The target is the addiction module toxin RelE from Sphingomonas.

Target sequence: MSRIDWTVPALEDLRAIDRWLHKNATPDVAVSIITRIRARARFLEDFPHGGRPHRDGLRILRVIGTSYLIRYRIVADAVQVLRVHHEREDWFVEP

Starting nanobody, numbered sequentially along the chain: EVQLVESGGGLVQPGGSLRLSCAASGFTFRLYFMSWVRQAPGKGLEWVSYISSFNGNTNYADSVKGRFTISRDNSKNTLYLQMNSLRAEDTASYYCAREGYITPEPDVWGQGTLVTVSS

Predicted complex (target, then binder):
Amino acid sequence: MSRIDWTVPALEDLRAIDRWLHKNATPDVAVSIITRIRARARFLEDFPHGGRPHRDGLRILRVIGTSYLIRYRIVADAVQVLRVHHEREDWFVEP
Amino acid sequence: EVQLVESGGGLVQPGGSLRLSCAASGFTFRLYFMSWVRQAPGKGLEWVSYISSFNGNTNYADSVKGRFTISRDNSKNTLYLQMNSLRAEDTASYYCAREGYITPEPDVWGQGTLVTVSS
Repeated sequence: MSRIDWTVPALEDLRAIDRWLHKNATPDVAVSIITRIRARARFLEDFPHGGRPHRDGLRILRVIGTSYLIRYRIVADAVQVLRVHHEREDWFVEP
Repeated sequence: EVQLVESGGGLVQPGGSLRLSCAASGFTFRLYFMSWVRQAPGKGLEWVSYISSFNGNTNYADSVKGRFTISRDNSKNTLYLQMNSLRAEDTASYYCAREGYITPEPDVWGQGTLVTVSS
């Protein structure tokens, strides 16, 4: 079982999503969406290769039931979550 | 007023069973990951188990796998830990914890319930 390490940029992405959802939906929707993202990331504890390959050794995991994607990489025995972004946004900001 | 209140601890013989409950209030329980964490006398905190809010997925520390079962009843705002085949090394205070949804750390703790496994 791999450890899930959240990078500072990935945590900031969650905070930005949370702020947007509080403004544009409800607090409960914000909690619901963020917990879905975190639950999907924990899937990688058991299945670190579960996301599709992406450029530069990165991987992309779709958060089922939402429009969000998790960008991550595998380093040693950990999964490093690098970014979380909306599927219609191009987050080509290098880590 | 977010509160977690554990119950069901007590004295039990080795090989026995015990079911812990954790009553949650003051938040939308069904949306949060919940955990059990224990602390044996004179030792540090040891994570025991979690249960996901979204899909009900569970995970366990190796020391309790196959003996303990975490579950939740969202209609009653209650978390459970069924403990079977108890051993002396399971003696500890057991804490119910709510995981924060932004950071992966407990942000609310119960007061704990003592489980003593002794002949």

All the structures and binding outcomes described here came from computation, and none was measured.

The first candidate carried P104W in the binder's CDR3, where the proline rested against the target's R38. Predicted binding was sharply reduced. The variant could not be placed reliably on the target, perhaps because tryptophan is much bulkier and lacks the ring that lets proline constrain a loop. The starting design remained the reference.

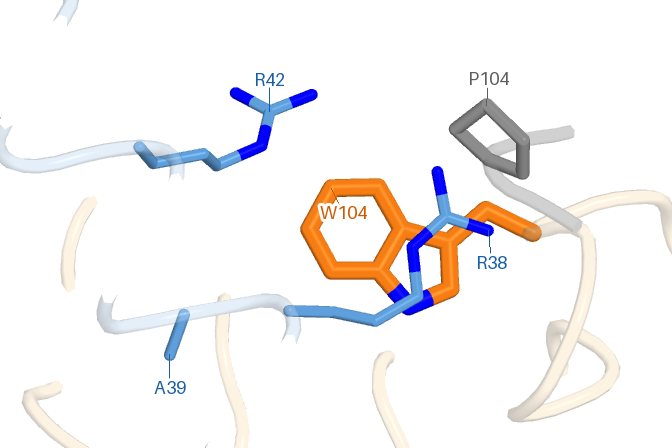
P104W beside the target's R38, A39 and R42, with the old side chain in gray, the new one in orange and target residues in blue. Here and below, any dashes link polar atoms that lie close in one sampled model; the description keeps to bonds found in a majority of the models.

Next came L31I in CDR1. The leucine lay against the target's D28, V31 and S32, and its backbone hydrogen-bonded to T35. Computed binding went up, making this the new reference. Isoleucine kept only the contact with V31, and the binder's T28 and Y32 lost their contacts with D28 and V31. Elsewhere, the binder's F33 traded R42 for R38, W47 reached M1 and N59 hydrogen-bonded to E45. The benefit may have come from this shift across the interface, since position 31 itself touched less.

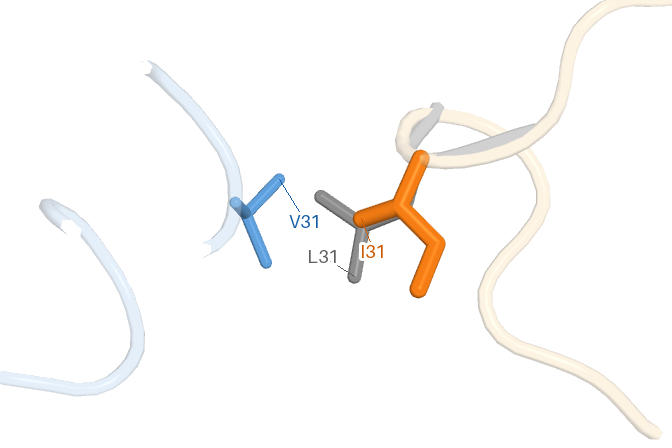
L31I and the target's V31, with the old binder laid onto the new pose.

G100L added a side chain to a CDR3 glycine whose backbone hydrogen-bonded to the target's R38. This was predicted to be very harmful, and no dependable binding pose emerged. Glycine can adopt backbone shapes that other residues resist, and the loop may need one to reach R38.

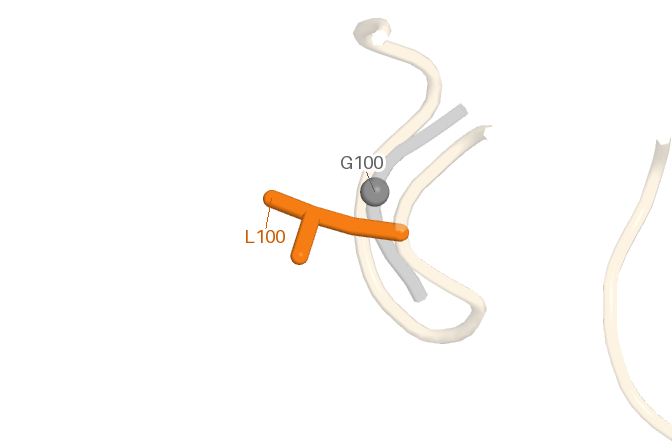
G100L, with no target residue close enough to be drawn.

The following candidate combined Y50L in CDR2 with Y101Q in CDR3. Y50 lay along the target's R42 and E45. Y101 contacted D18, V31 and I34, with hydrogen bonds to D18 and, through its backbone, to R38. The pair was expected to make a much weaker binder, and its position on the target was uncertain. With both aromatic rings removed at once, the loss could not be assigned to either.

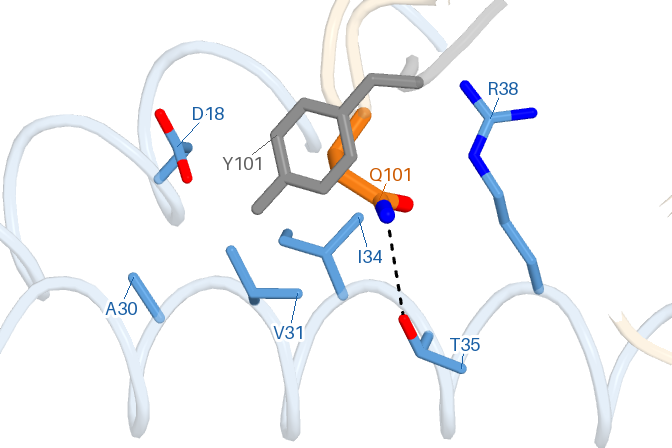
Y101Q among the target's D18, V31, I34 and R38.

Y50L was then tried alone, again replacing the tyrosine beside the target's R42 and E45. Computed binding fell steeply, so this mutation could cause a large loss without Y101Q. Leucine still met R42 but no longer E45, and the binder's N59 lost a hydrogen bond to D46. A flat ring with a polar tip probably suits this charged patch better than a shorter, purely hydrophobic side chain.

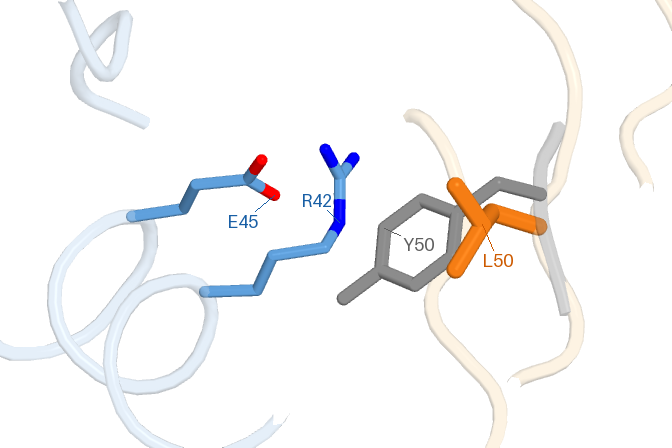
Y50L next to the target's R42 and E45.

S53E in CDR2 was paired with T103V in CDR3. The serine only grazed the target's T35, while the threonine hydrogen-bonded to R15. Together they greatly reduced predicted binding. Glutamate settled against T35, but valine, lacking a hydroxyl, barely reached R15. CDR1 gained contacts around the target's D28 and V31, while the binder's F33, W47 and F54 let go of R38, M1 and R36, respectively. Either the lost hydrogen bond or the larger residue at 53 could have been responsible.

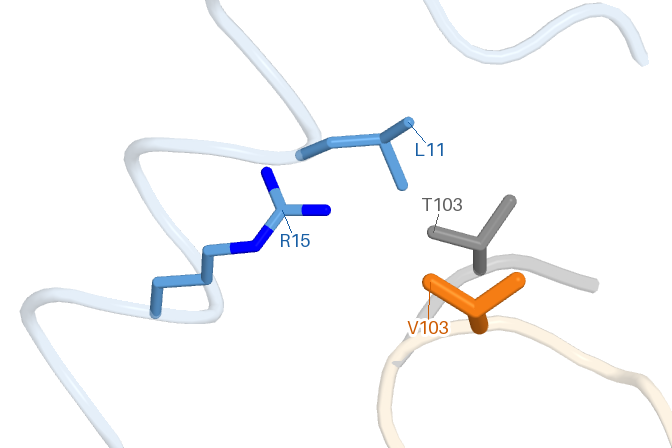
T103V near the target's L11 and R15.

E99D shortened the CDR3 glutamate that formed salt bridges with the target's R38 and R42. The change was expected to hurt badly, and it left no trustworthy pose. Aspartate keeps the negative charge but is one carbon shorter, which suggests that reaching the arginines matters as well as complementing their charge.

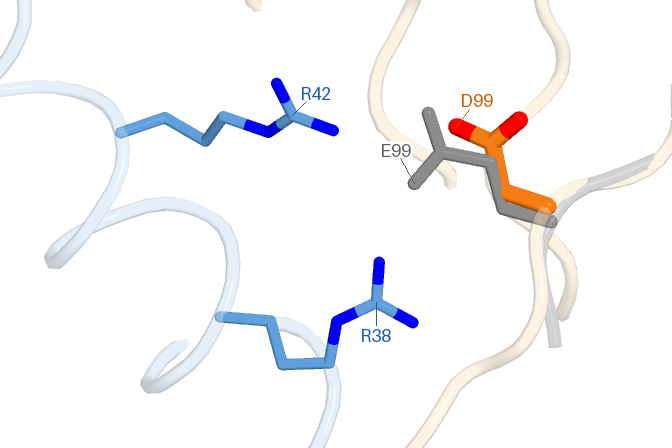
E99D with the target's R38 and R42, the variant laid onto the earlier design's pose.

Another candidate joined F33W in CDR1 to Y50N. F33 sat against the target's R38 and A39, and Y50 against R42 and E45. Predicted binding dropped a long way. Tryptophan spread across T35, R38, A39 and R42, and CDR1 gained contacts with D28 and S32, but asparagine hardly touched R42. The binder's W47, F54 and N59 also lost their contacts with M1, A39 and E45, respectively. Given the Y50L result, removing the tyrosine was a plausible cause, although F33W was never tested alone.

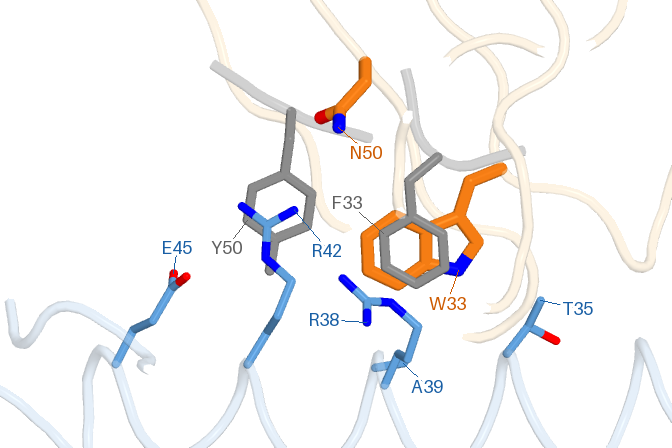
F33W and Y50N facing the target's T35, R38, A39, R42 and E45.

F54Y added a hydroxyl to the CDR2 ring that lay on the target's T35, R36 and A39. Predicted binding improved, and this candidate became the reference. Tyrosine kept those contacts and added a hydrogen bond to R36. The likely advantage was that it offered the arginine a polar partner while preserving the fit of the ring.

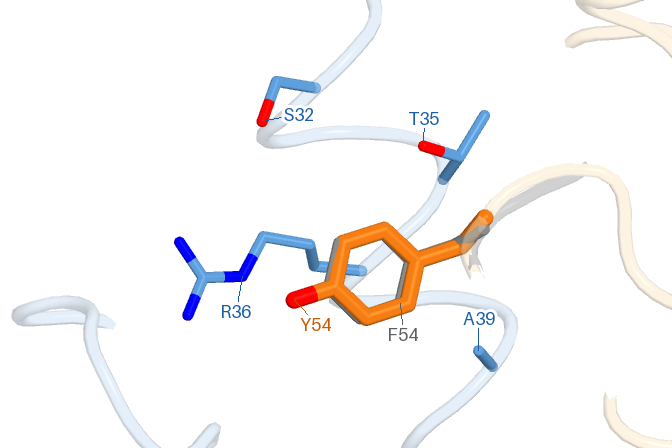
F54Y beside the target's S32, T35, R36 and A39.

I31L and P104W were then introduced together. In the reference, the binder's I31 touched the target's V31, and P104 now rested on W6. The result was expected to be a far weaker binder, and it had no well-defined placement. P104W was the natural suspect from its earlier showing, but this pair could not separate the two effects.

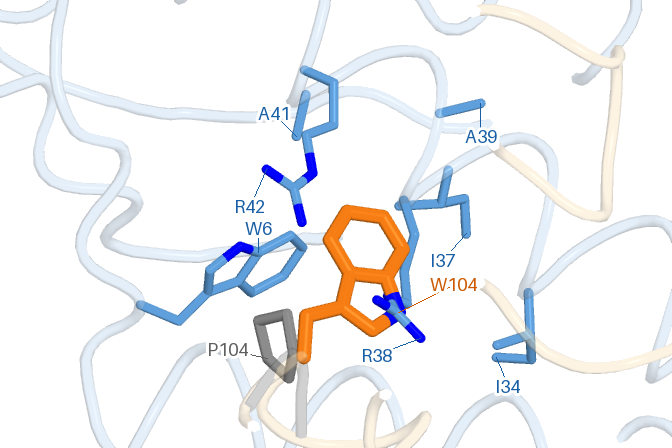
P104W near the target's W6, R38 and R42, the variant laid onto the earlier design's pose.

S53Y put a large ring in place of the serine that brushed the target's T35. Computed binding went down. The new tyrosine did contact T35, but its neighbor on the binder, Y54, lost both T35 and A39. Bulk at 53 seemed to displace a useful neighbor, a reading also consistent with the S53E candidate.

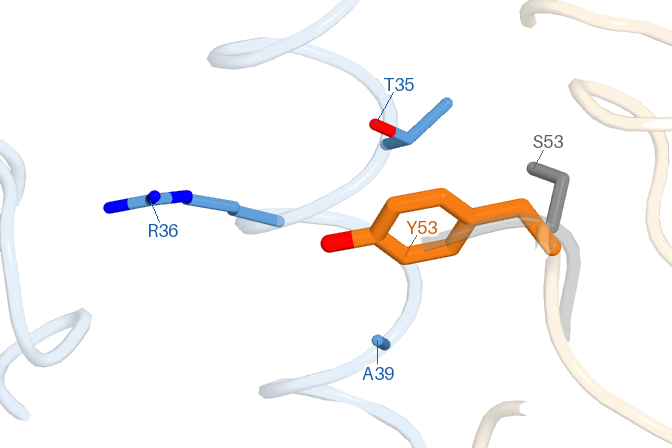
S53Y by the target's T35, R36 and A39.

P104W was next made alone in this reference, replacing the proline against the target's W6. It was again predicted to be very harmful, with no reliable pose. The mutation was therefore enough to produce a large loss without I31L, possibly by distorting or crowding CDR3.

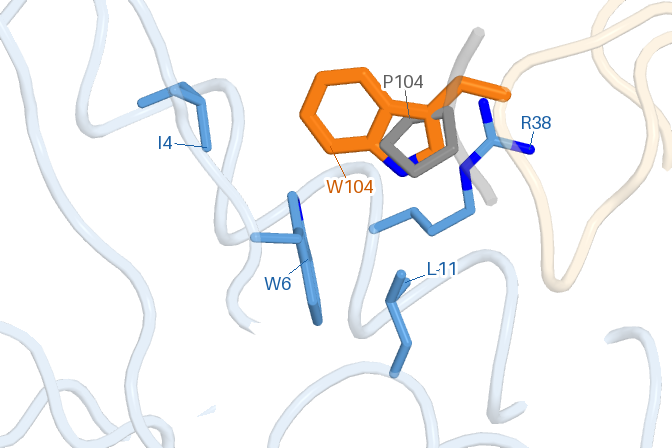
P104W with the target's I4, W6, L11 and R38.

I31L was then combined with S53G. The isoleucine touched the target's V31, and the serine made only glancing contact with T35. This candidate was expected to be a stronger binder and took over as the reference. Leucine regained D28, V31, S32 and the backbone hydrogen bond to T35, while glycine made no lasting contact. The binder's Y32, F33 and I102 picked up V31, R42 and D18, respectively, though Y54 lost T35 and T103 lost its hydrogen bond to R15. Since isoleucine had been favored earlier, the preference at 31 may depend on its surroundings, or S53G may have supplied the gain.

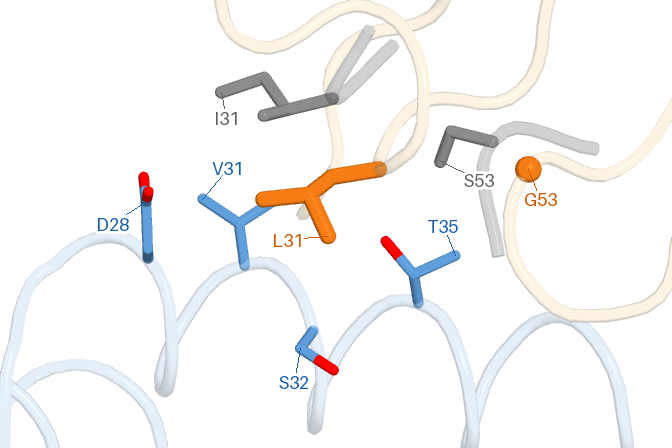
I31L and S53G with the target's D28, V31, S32 and T35.

Y50W enlarged the tyrosine that lay against the target's R42 and E45 and, in this reference, hydrogen-bonded to E45. Predicted binding was reduced. Tryptophan preserved all these interactions, so the local contacts did not explain the decline. However, the binder's F33 lost T35 and Y54 lost A39, hinting that the larger ring disturbed its neighbors.

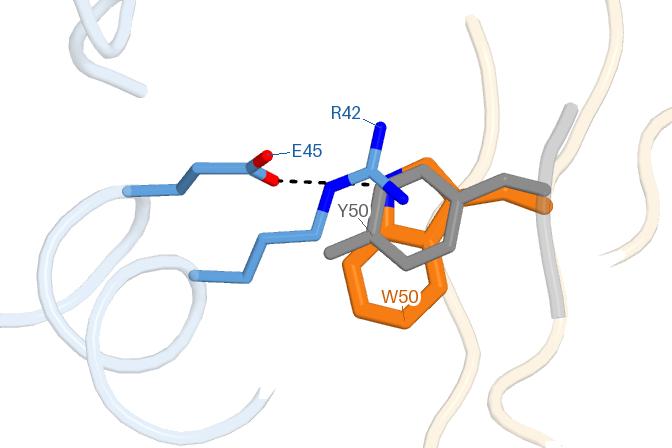
Y50W against the target's R42 and E45.

P104W was also tried in this background, where the proline only skimmed the target's W6, L11 and R38. Computed binding went down sharply. This time tryptophan could be placed against W6, R38 and R42, while the binder's Y50 lost its packing against E45. More contact at 104 was no advantage, supporting the idea that proline's compactness or its hold on the loop mattered more.

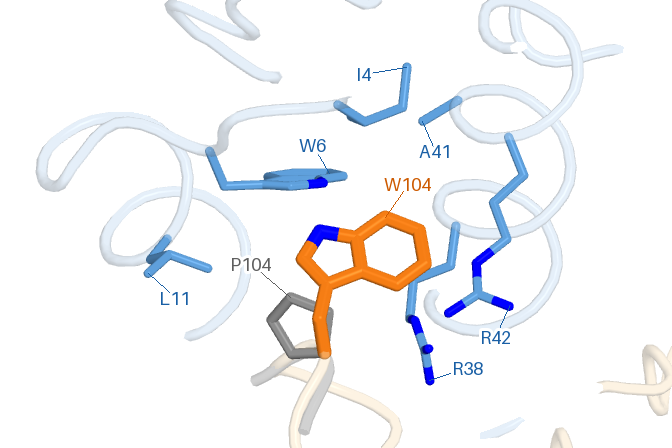
P104W among the target's W6, L11, R38 and R42.

S52A in CDR2 came together with Y101S. S52 lightly touched the target's A39. Y101 lay against D18, V31 and I34, hydrogen-bonding to D18 and, by its backbone, to R38. The pair was predicted to be helpful and became the reference. Alanine remained a marginal contact, and the serine at 101 kept only V31 and the backbone bond to R38. The binder's T28 gained packing against D28, while Y54 lost A39. The contacts did not readily explain the improvement, and neither mutation could be credited alone, but the ring at 101 was evidently dispensable here.

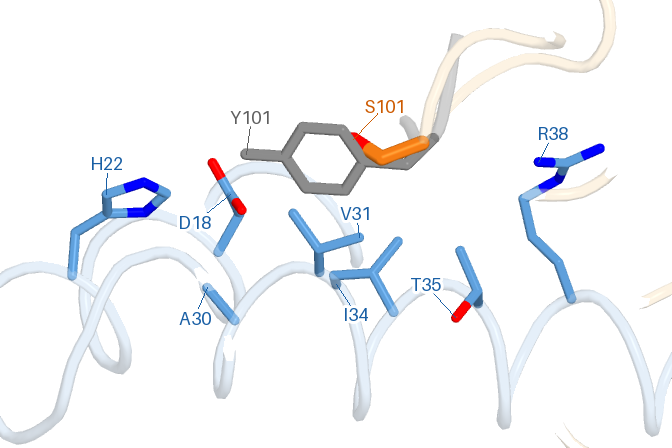
Y101S near the target's D18, V31, I34 and R38.

E99Y replaced the glutamate that bridged to the target's R38 and R42 with a neutral aromatic residue. This was expected to hurt severely, and no convincing pose was found. Together with E99D, it suggested that the site needs both a negative charge and the length to deliver it.

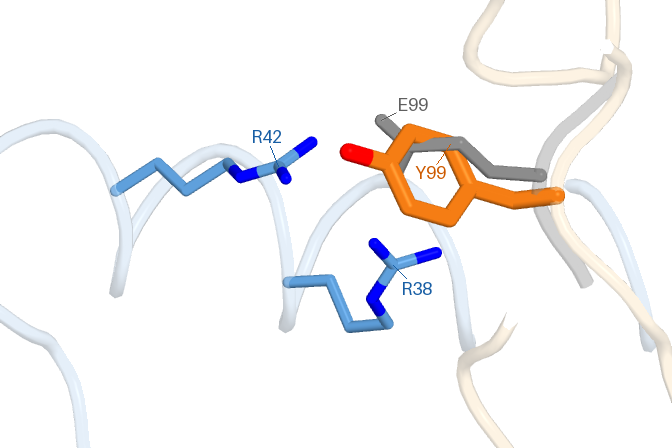
E99Y with the target's R38 and R42, the variant laid onto the earlier design's pose.

The best design overall was the reference produced by S52A and Y101S. It differed from the start by S52A, S53G, F54Y and Y101S, with position 31 back to leucine. It was predicted to bind far better than the starting nanobody, with a confidently modelled interface.

Final sequence: EVQLVESGGGLVQPGGSLRLSCAASGFTFRLYFMSWVRQAPGKGLEWVSYIAGYNGNTNYADSVKGRFTISRDNSKNTLYLQMNSLRAEDTASYYCAREGSITPEPDVWGQGTLVTVSS

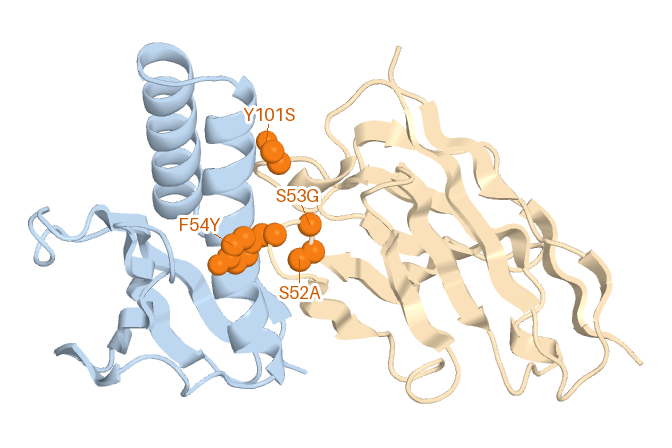
The final complex, with the target in pale blue, the binder in pale orange and side chains that differ from the start as orange spheres.

Against this target, the predictions favor a binder organized around the helix bearing R38 and R42. Glutamate at binder position 99 pairs with both arginines, F33 lies against them, and the backbones of G100 and S101 hydrogen-bond to R38. Tyrosine at 50 covers R42 and bonds to E45, doing better than leucine or tryptophan. Nearby, the binder's N59 bonds to E45 and D46 and joins framework residue W47 against M1. Tyrosine is preferred to phenylalanine at 54, beside R36, although its hydrogen bond was not among the final contacts.

Toward the other end of that helix, the models favor a branched hydrophobic residue at binder position 31 against the target's V31, supported by the binder's Y32 and by T28 bonding to D28. The binder's I102 adds hydrophobic bulk against L14, R15 and D18. Small residues suit 52, 53 and 101, though that evidence comes from paired mutations. The predictions argue against shortening or replacing E99, exchanging Y50, adding bulk at 53 or 100, and putting tryptophan in place of P104. On this surface, a larger side chain that touched more of the target often came with weaker predicted binding.